Designing a nanobody against a Nocardioides response regulator

The target is a response regulator from Nocardioides, possibly a single domain of it: MVNTLVVDDDVDVLEFVAALLGRAGHEVTTSVNGLEAFDLLLAEDFDLCVLDHELPGLTGLEIAGAFRESGKTTRFVLVSGLTRLKLEGAEPIHEFVRKPFDPDQFLKIVKELLAT

The starting nanobody, numbered sequentially along its chain: QVQLVESGGGLVQPGGSLRLSCAASGFTLRIYVSSWVRQAPGEGFEWVSSILPDGIIVDGDSAKGRFTTSRDDAKNTLYLQMSNLQPEDTGVYYCATVRSRRGRHPTRSWGQGTQVTVSS

In silico complex, binder last:
């Protein structure tokens, strides 16, 4: 069972991604807030975090960067409307997916990431 | 009853120091993740730092080099030692803890906050 945190302040996107991953066999926890999400990442062991960059509180890159200092090994997929070229300091992120995204391609990216 | 109570805020001049305290009751602070979070007037919350049960401290950008987070297990109390304070550090400072147990939903507790005002 893959334990996954999905973080997006857009409830419609959050519910869509959670349902998509749930059907793929993930146990999904959701959060609408970067601060809550960061606390959850530190308190629990997730295999994957699907993380919107444009969050109130902490941005997706700030969460991933700060998380590296914890010693935990969660994999991160950053989802953003921004192009990849504008995401300076993205080395904590394992995969980047631009909004809007194709659900089938998204699931393929996630599956390949978790296989490594 | 689970409770977090912040104290130690006040008015300080730029460059000054304050030590904030967060006393926990009704649960053992050490076995959970605890955090300092602040909110400036009219703005959203900003994460300051976190401390894990094993004592690992993770600092936000605002804390690095100026603020030190610590936990006194015997007093069940979280601390934030703040130095070289500037006007942009003005805000209400909160402690928060996430209490996660196997087979249960995580529970987040917040204190009521303590005001820090940095003004010349």
């Amino acid at each position: 069972m893959v334990n996954t945190l999905v973080v997006d302040d857009d409830v419609d996107v959050l519910e869509f991604v959670a349902a998509l991953l749930g059907r793929a066999g993930h146990e999904v926890t959701t959060s609408v807030n970067g601060l809550e999400a960061f606390d959850l990442l530190l308190a629990e062991d997730f295999d994957l975090c699907v993380l919107d960059h444009e969050l109130p509180g902490l941005t997706g890159l700030e969460i991933a960067g700060a998380f590296r200092e914890s010693g935990k090994t969660t994999r991160f997929v950053l989802v953003s409307g921004l192009t990849r070229l504008k995401l300076e300091g993205a080395e904590p992120i394992h995969e980047f997916v631009r909004k809007p995204f194709d659900p089938d391609q998204f699931l393929k990216i996630v599956k390949e990431l978790l296989a490594t | 009853q689970v409770q977090l109570v912040e104290s130690g805020g006040g008015l300080v001049q730029p460059g000054g120091s304050l030590r904030l305290s967060c006393a926990a009751s009704g649960f053992t602070l050490r076995i959970y993740v605890s955090s300092w979070v602040r909110q400036a007037p009219g703005e959203g919350f900003e994460w300051v730092s976190s401390i894990l049960p094993d004592g690992i401290i993770v600092d936000g950008d605002s804390a690095k080099g100026r603020f030190t987070t610590s936990r006194d297990d015997a007093k069940n109390t979280l601390y934030l030692q703040m130095s070289n304070l500037q006007p942009e550090d003005t805000g209400v400072y909160y402690c928060a803890t996430v209490r996660s147990r196997r087979g249960r939903h995580p529970t987040r507790s917040w204190g009521q906050g303590t005001q820090v005002t940095v003004s010349s």

Every structure and effect here comes from comparing computed models, not from measurement.

1. Are L52Q and S100H predicted to make this nanobody a weaker binder? No, a stronger one, and both enter the baseline. The starting design has no reliable placement on the target. Now Q52, in CDR2, rests on target L42 and hydrogen-bonds to the S70 backbone, which leucine's side chain cannot do. H100, in CDR3, meets target A43 and hydrogen-bonds to E44. Either mutation could be responsible.

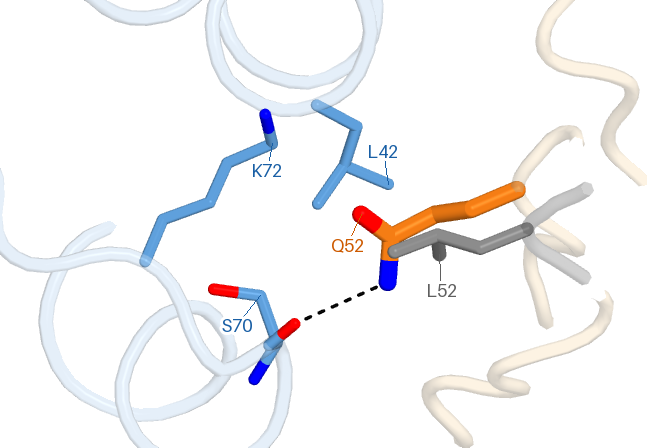
L52Q beside target L42, S70 and K72, with the old side chain gray, the new one orange and target residues blue. Only one of the repeated predictions is pictured each time, with dashes for its possible hydrogen bonds; the discussion ignores those that don't recur across predictions.

2. In the model, do R102L and R108N tighten or loosen the complex? They loosen it greatly, leaving no dependable pose. In the baseline's CDR3, R102 grazes target N3, E27, E44 and D45, while R108 forms a salt bridge with D39. Removing two positive charges from this acidic surface probably hurts.

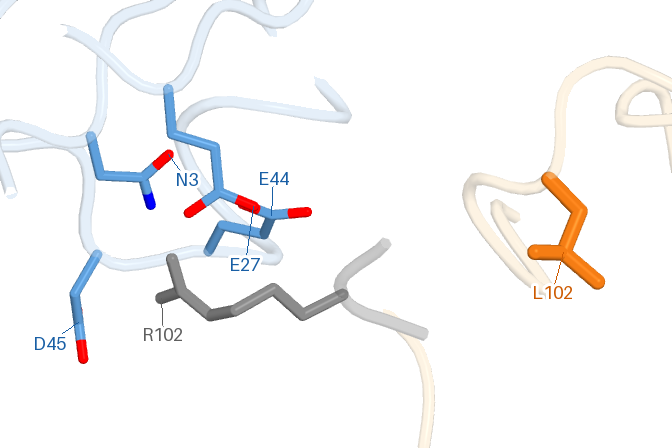
R102L on the baseline's pose, near target N3, E27, E44 and D45.

3. Does P53R make the binder stickier in the prediction? Yes, and we keep it. P53 has no lasting contact, whereas arginine reaches from CDR2 to hydrogen-bond with the target's A43 backbone. Binder V33 also gains contact with target D39, S50 hydrogen-bonds to D39, and V58 meets L42, suggesting a better-seated binder overall.

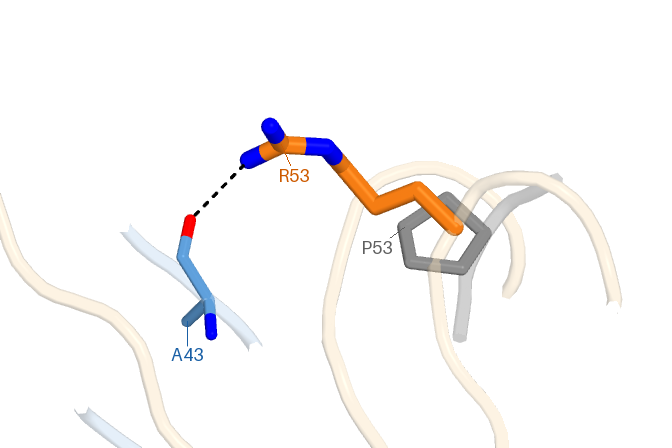
P53R beside target A43.

4. Would the S35Y, R102Y, G103S variant be a stronger or weaker candidate? Far weaker, the model suggests, with no clear docking. Binder S35, in CDR1, hydrogen-bonds to target D39, R102 lies against N3 and E27, and G103 brushes E27. Crowding at 35 and lost charge at 102 are both plausible causes.

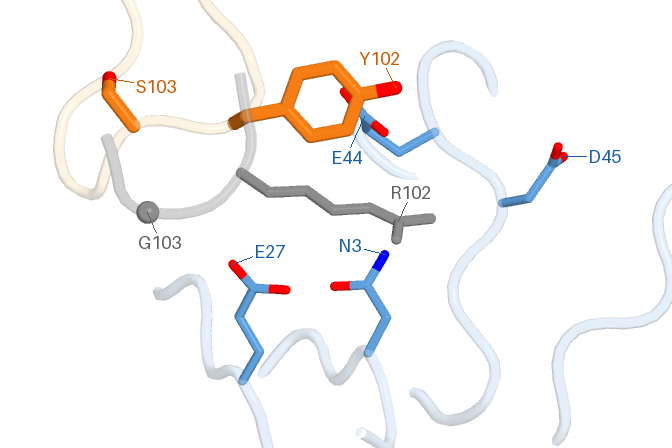
R102Y and G103S on the baseline's pose, near target N3 and E27.

5. Are P106L and R108P expected to weaken binding? Yes, sharply, and the pose becomes uncertain. In CDR3, P106 sits against target E36 and L40, while R108 touches E36 and pairs with D39. Moving the proline may reshape the loop, and that salt bridge is no longer possible.

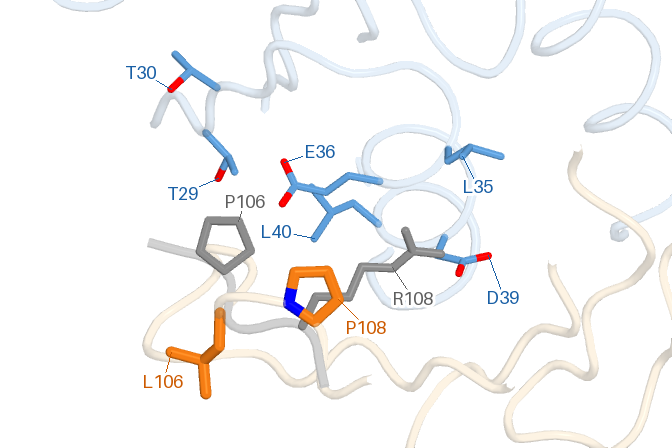
R108P and P106L on the baseline's pose, near target E36, D39 and L40.

6. Do S35G, S50Y and R101F tighten or loosen the modelled complex? They loosen it severely, and no convincing arrangement remains. Both binder serines hydrogen-bond to target D39; glycine lacks the hydroxyl, and tyrosine holds it much farther out. R101 has no regular contact, so its role is unclear.

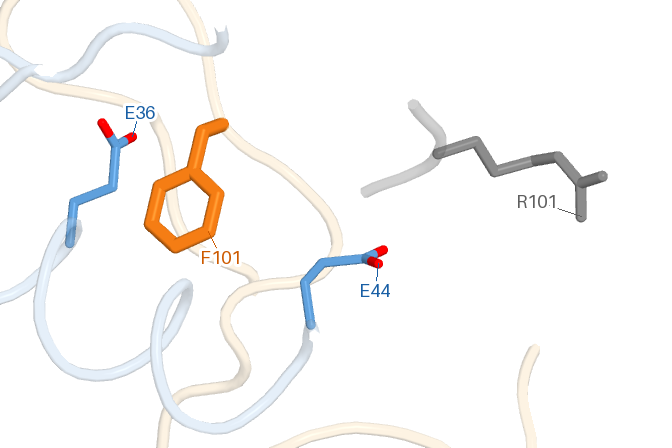
R101F on the baseline's pose, near target E36 and E44.

7. Do V33Y and R108H make the binder stickier? No, much less sticky by prediction, with no reliable placement. V33, in CDR1, nestles against target D39, L42 and A43, where tyrosine may not fit. Histidine, shorter than arginine and mostly neutral, is probably a poor partner for target D39.

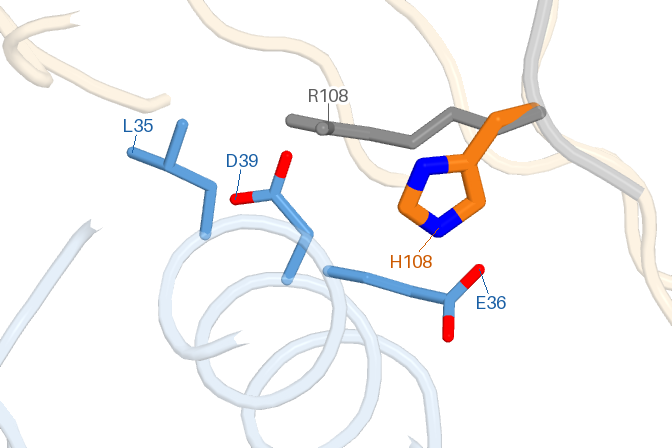
R108H on the baseline's pose, near target L35, E36 and D39.

8. Would R102V alone give a stronger or weaker candidate? A far weaker one, it seems from the model, which cannot settle on a pose. This isolates binder R102, which lies against N3 and E27 on the target's strands. Valine probably lacks the reach and charge needed there, and losing R102 could also account for steps 2 and 4.

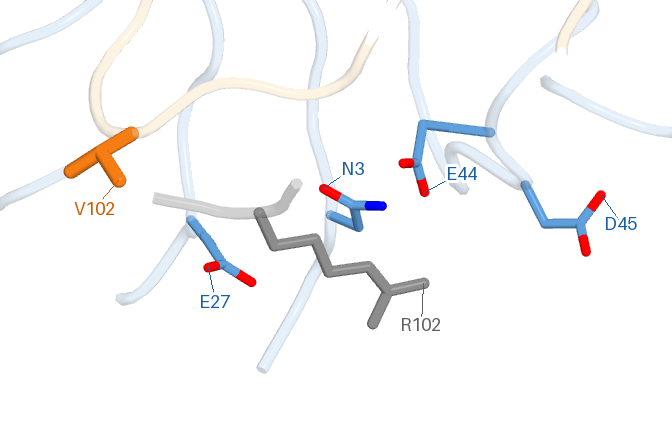
R102V on the baseline's pose, near target N3, E27, E44 and D45.

9. Do S35K, P106L and R108L make a weaker predicted binder? Yes, much weaker, without a trustworthy pose. Binder S35 and R108 both engage target D39, and P106 touches E36 and L40. Lysine might suit an aspartate, but it may be too long here, and leucine cannot replace R108's salt bridge.

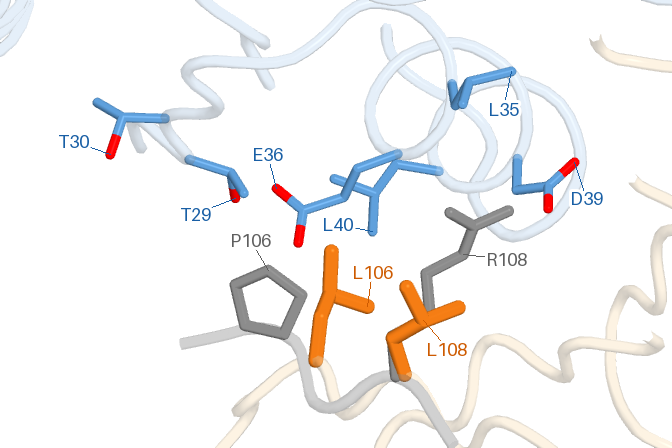
P106L and R108L on the baseline's pose, near target E36, D39 and L40.

10. In the model, do V33T, Q52D and D59N tighten or loosen the complex? They loosen it drastically, leaving the docking unresolved. Threonine brings polarity to V33's contact with target L42 and A43. Aspartate cannot donate a hydrogen bond as Q52 probably does to the target's S70 backbone. Binder D59 only grazes target E69, making it a less obvious suspect.

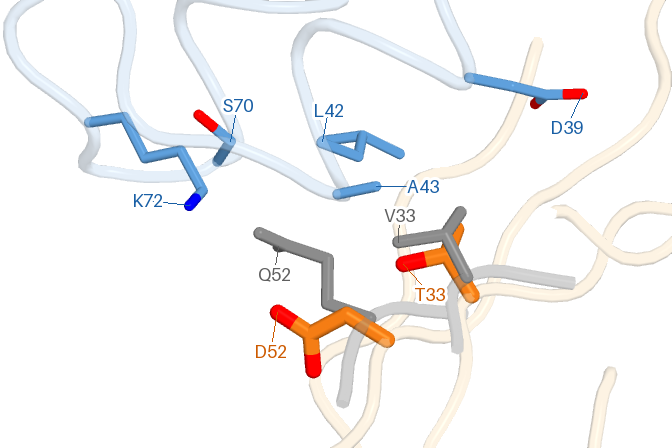
V33T and Q52D near target D39, L42, A43 and S70.

11. Are Q52L and R102N predicted to make the binder stickier? No, far less sticky, with no secure placement. Restoring leucine forfeits the side-chain hydrogen bond to target S70, and asparagine removes the charge beside target E27. Given step 8, the loss of R102 might suffice.

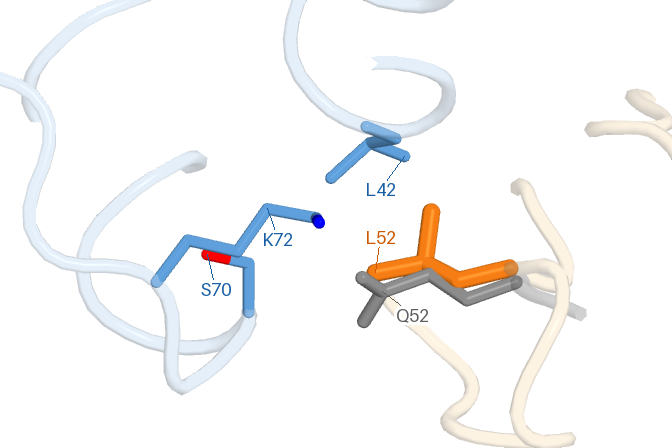
Q52L on the baseline's pose, near target L42, S70 and K72.

12. Would the V33S, G103L, R108Y variant be a stronger or weaker candidate? Much weaker, by prediction, and its position is uncertain. Serine offers target L42 and A43 less nonpolar surface than valine, leucine adds bulk near E27, and tyrosine cannot form a salt bridge with D39. Their effects cannot be separated.

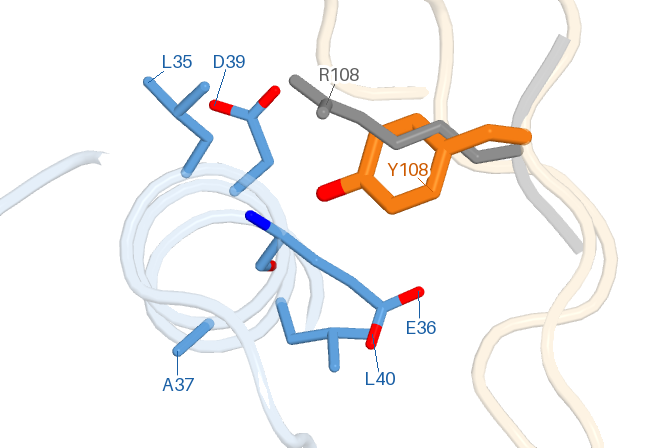
R108Y on the baseline's pose, near target L35, E36 and D39.

13. Do I57V, V58I and A96Y weaken predicted binding? No, they strengthen it, and all three join the baseline. Binder position 57 makes no lasting contact either way. I58, in CDR2, covers the same target residues as valine: F38, L42, A66, E69 and S70. At the base of CDR3, Y96 reaches target L35 and E36, which alanine does not. Binder V37 also meets L35, R108 pairs with E36, and R102 hydrogen-bonds to the target's M1 backbone. Fuller packing may explain the gain.

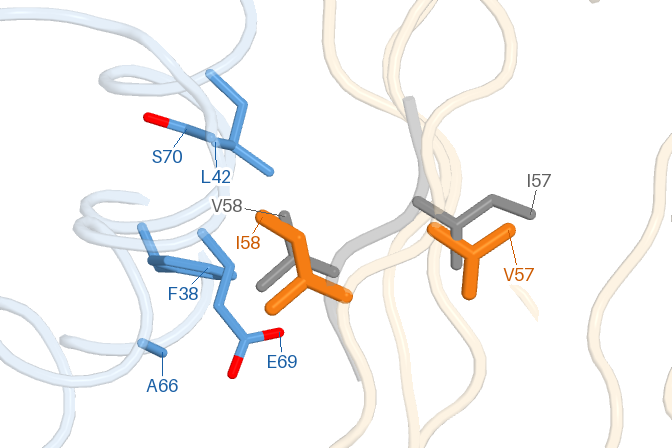
V58I and I57V near target F38, L42, A66, E69 and S70.

14. Do S34M, I56K and D59N tighten or loosen the computed complex? They tighten it and are carried forward. In CDR2, I56 only brushes target E69, whereas K56 hydrogen-bonds to its backbone and rests on S70. N59 still grazes E69 but sheds a potentially repulsive charge; M34 stays out of contact. Binder R53, V98 and H100 gain packing on target A43, E36 and E44, respectively. The hydrogen bonds from S35 and S50 to D39, and from R102 to M1, disappear, so they seem dispensable.

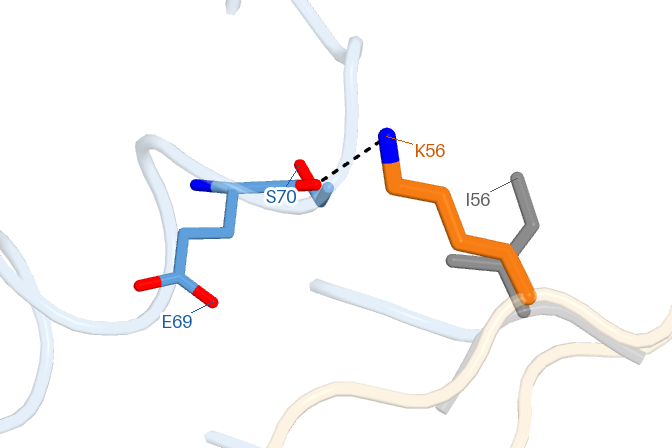
I56K beside target E69 and S70.

15. Do V33I, Y96D and V98P make the modelled binder stickier? No, far less sticky, with no credible pose. In CDR3, V98 touches target E36, D39 and L40 and hydrogen-bonds to D39 through its backbone; proline has no backbone NH to offer. Aspartate replaces Y96's ring beside target L35 with a charge, and isoleucine may crowd V33's site.

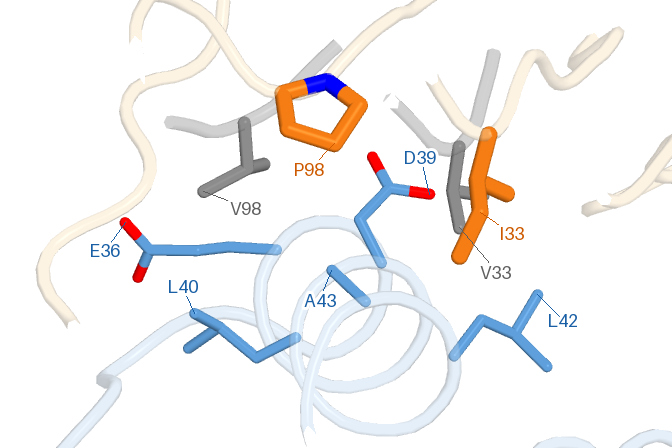
V33I and V98P near target D39, L40, L42 and A43.

16. Would K56R give a stronger or weaker candidate? Neither; it seems about equivalent in the model, so lysine stays. Arginine still rests on target S70, with the hydrogen bond moving from E69's backbone to S70's. Either long, basic side chain appears to suit this helix end.

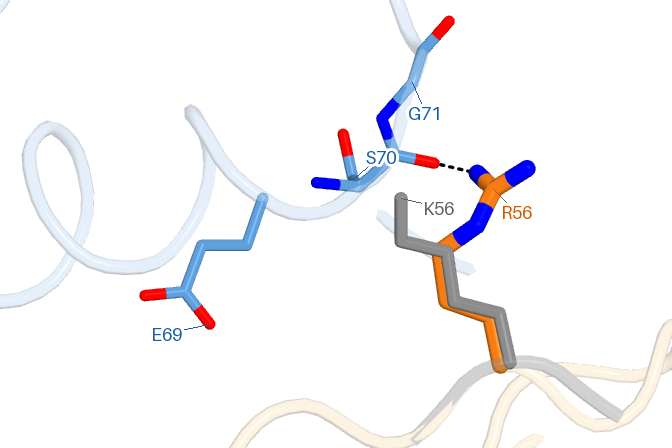
K56R beside target E69, S70 and G71.

17. Is I31N predicted to weaken binding? No, binding is essentially unchanged, and the baseline keeps isoleucine. Neither side chain at this CDR1 position holds a contact with the target, which probably explains the tolerance.

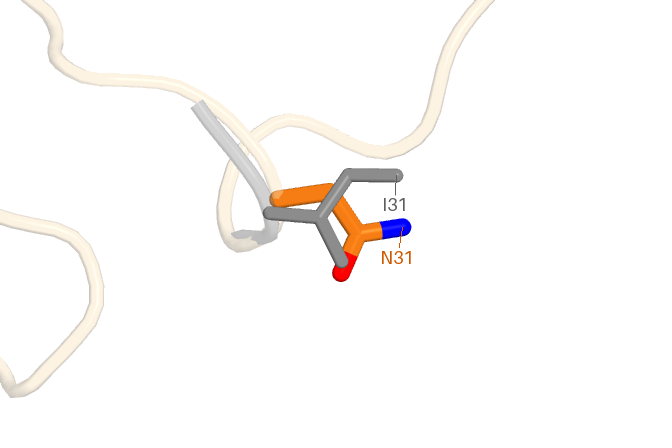
I31N, with no target residue close enough to draw.

18. In the model, does V33T tighten or loosen the complex? It loosens it greatly and is dropped. Threonine keeps target L42 but loses D39 and A43. Binder R53 also loses its hold on A43, although Y96 gains contact with D39. The shapes are similar, so exchanging a methyl for a hydroxyl probably spoils a snug nonpolar fit.

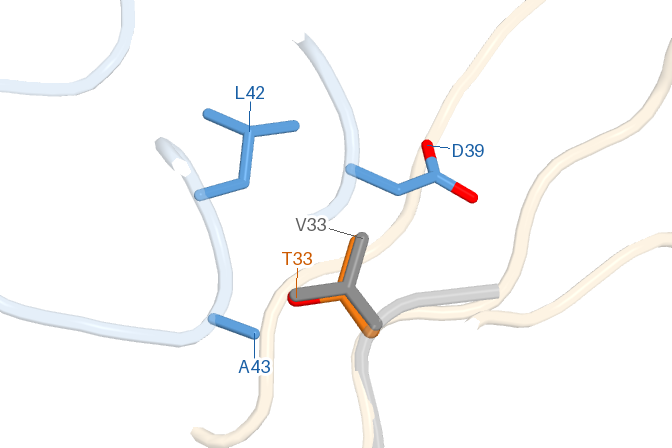
V33T beside target D39, L42 and A43.

The best design comes from step 14 and carries L52Q, S100H, P53R, I57V, V58I, A96Y, S34M, I56K and D59N. It is predicted to bind far better than the start, with moderate confidence in its interface: QVQLVESGGGLVQPGGSLRLSCAASGFTLRIYVMSWVRQAPGEGFEWVSSIQRDGKVINGDSAKGRFTTSRDDAKNTLYLQMSNLQPEDTGVYYCYTVRHRRGRHPTRSWGQGTQVTVSS

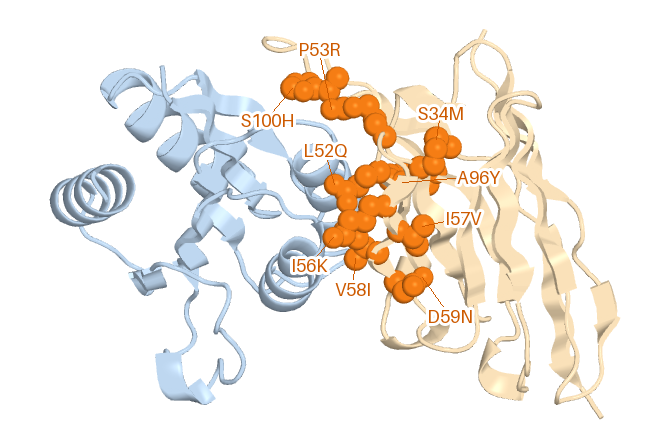
The final complex, with the target pale blue, the binder pale orange and side chains that differ from the start as orange spheres.

What does this target want? The predictions favor nonpolar cover for its helices: binder V33 on L42 and A43, I58 on L42 and A66, and V37, W47 and Y96 around L35. V98 and P106 lie over target E36 and L40, with V98's backbone bonding to D39. They favor hydrogen-bond donors for the target's backbone, with binder Q52 at S70, R53 at A43, and lysine or arginine at position 56. The target's acids take basic or polar partners: R102 for E27, R108 for E36, K64 for E69 and H100 for E44.

The clearest things to avoid, each tested alone, are threonine at binder position 33 and valine in place of R102. Replacing R108 or P106, or putting proline at 98, also looks risky, though these mutations are tested only in combination.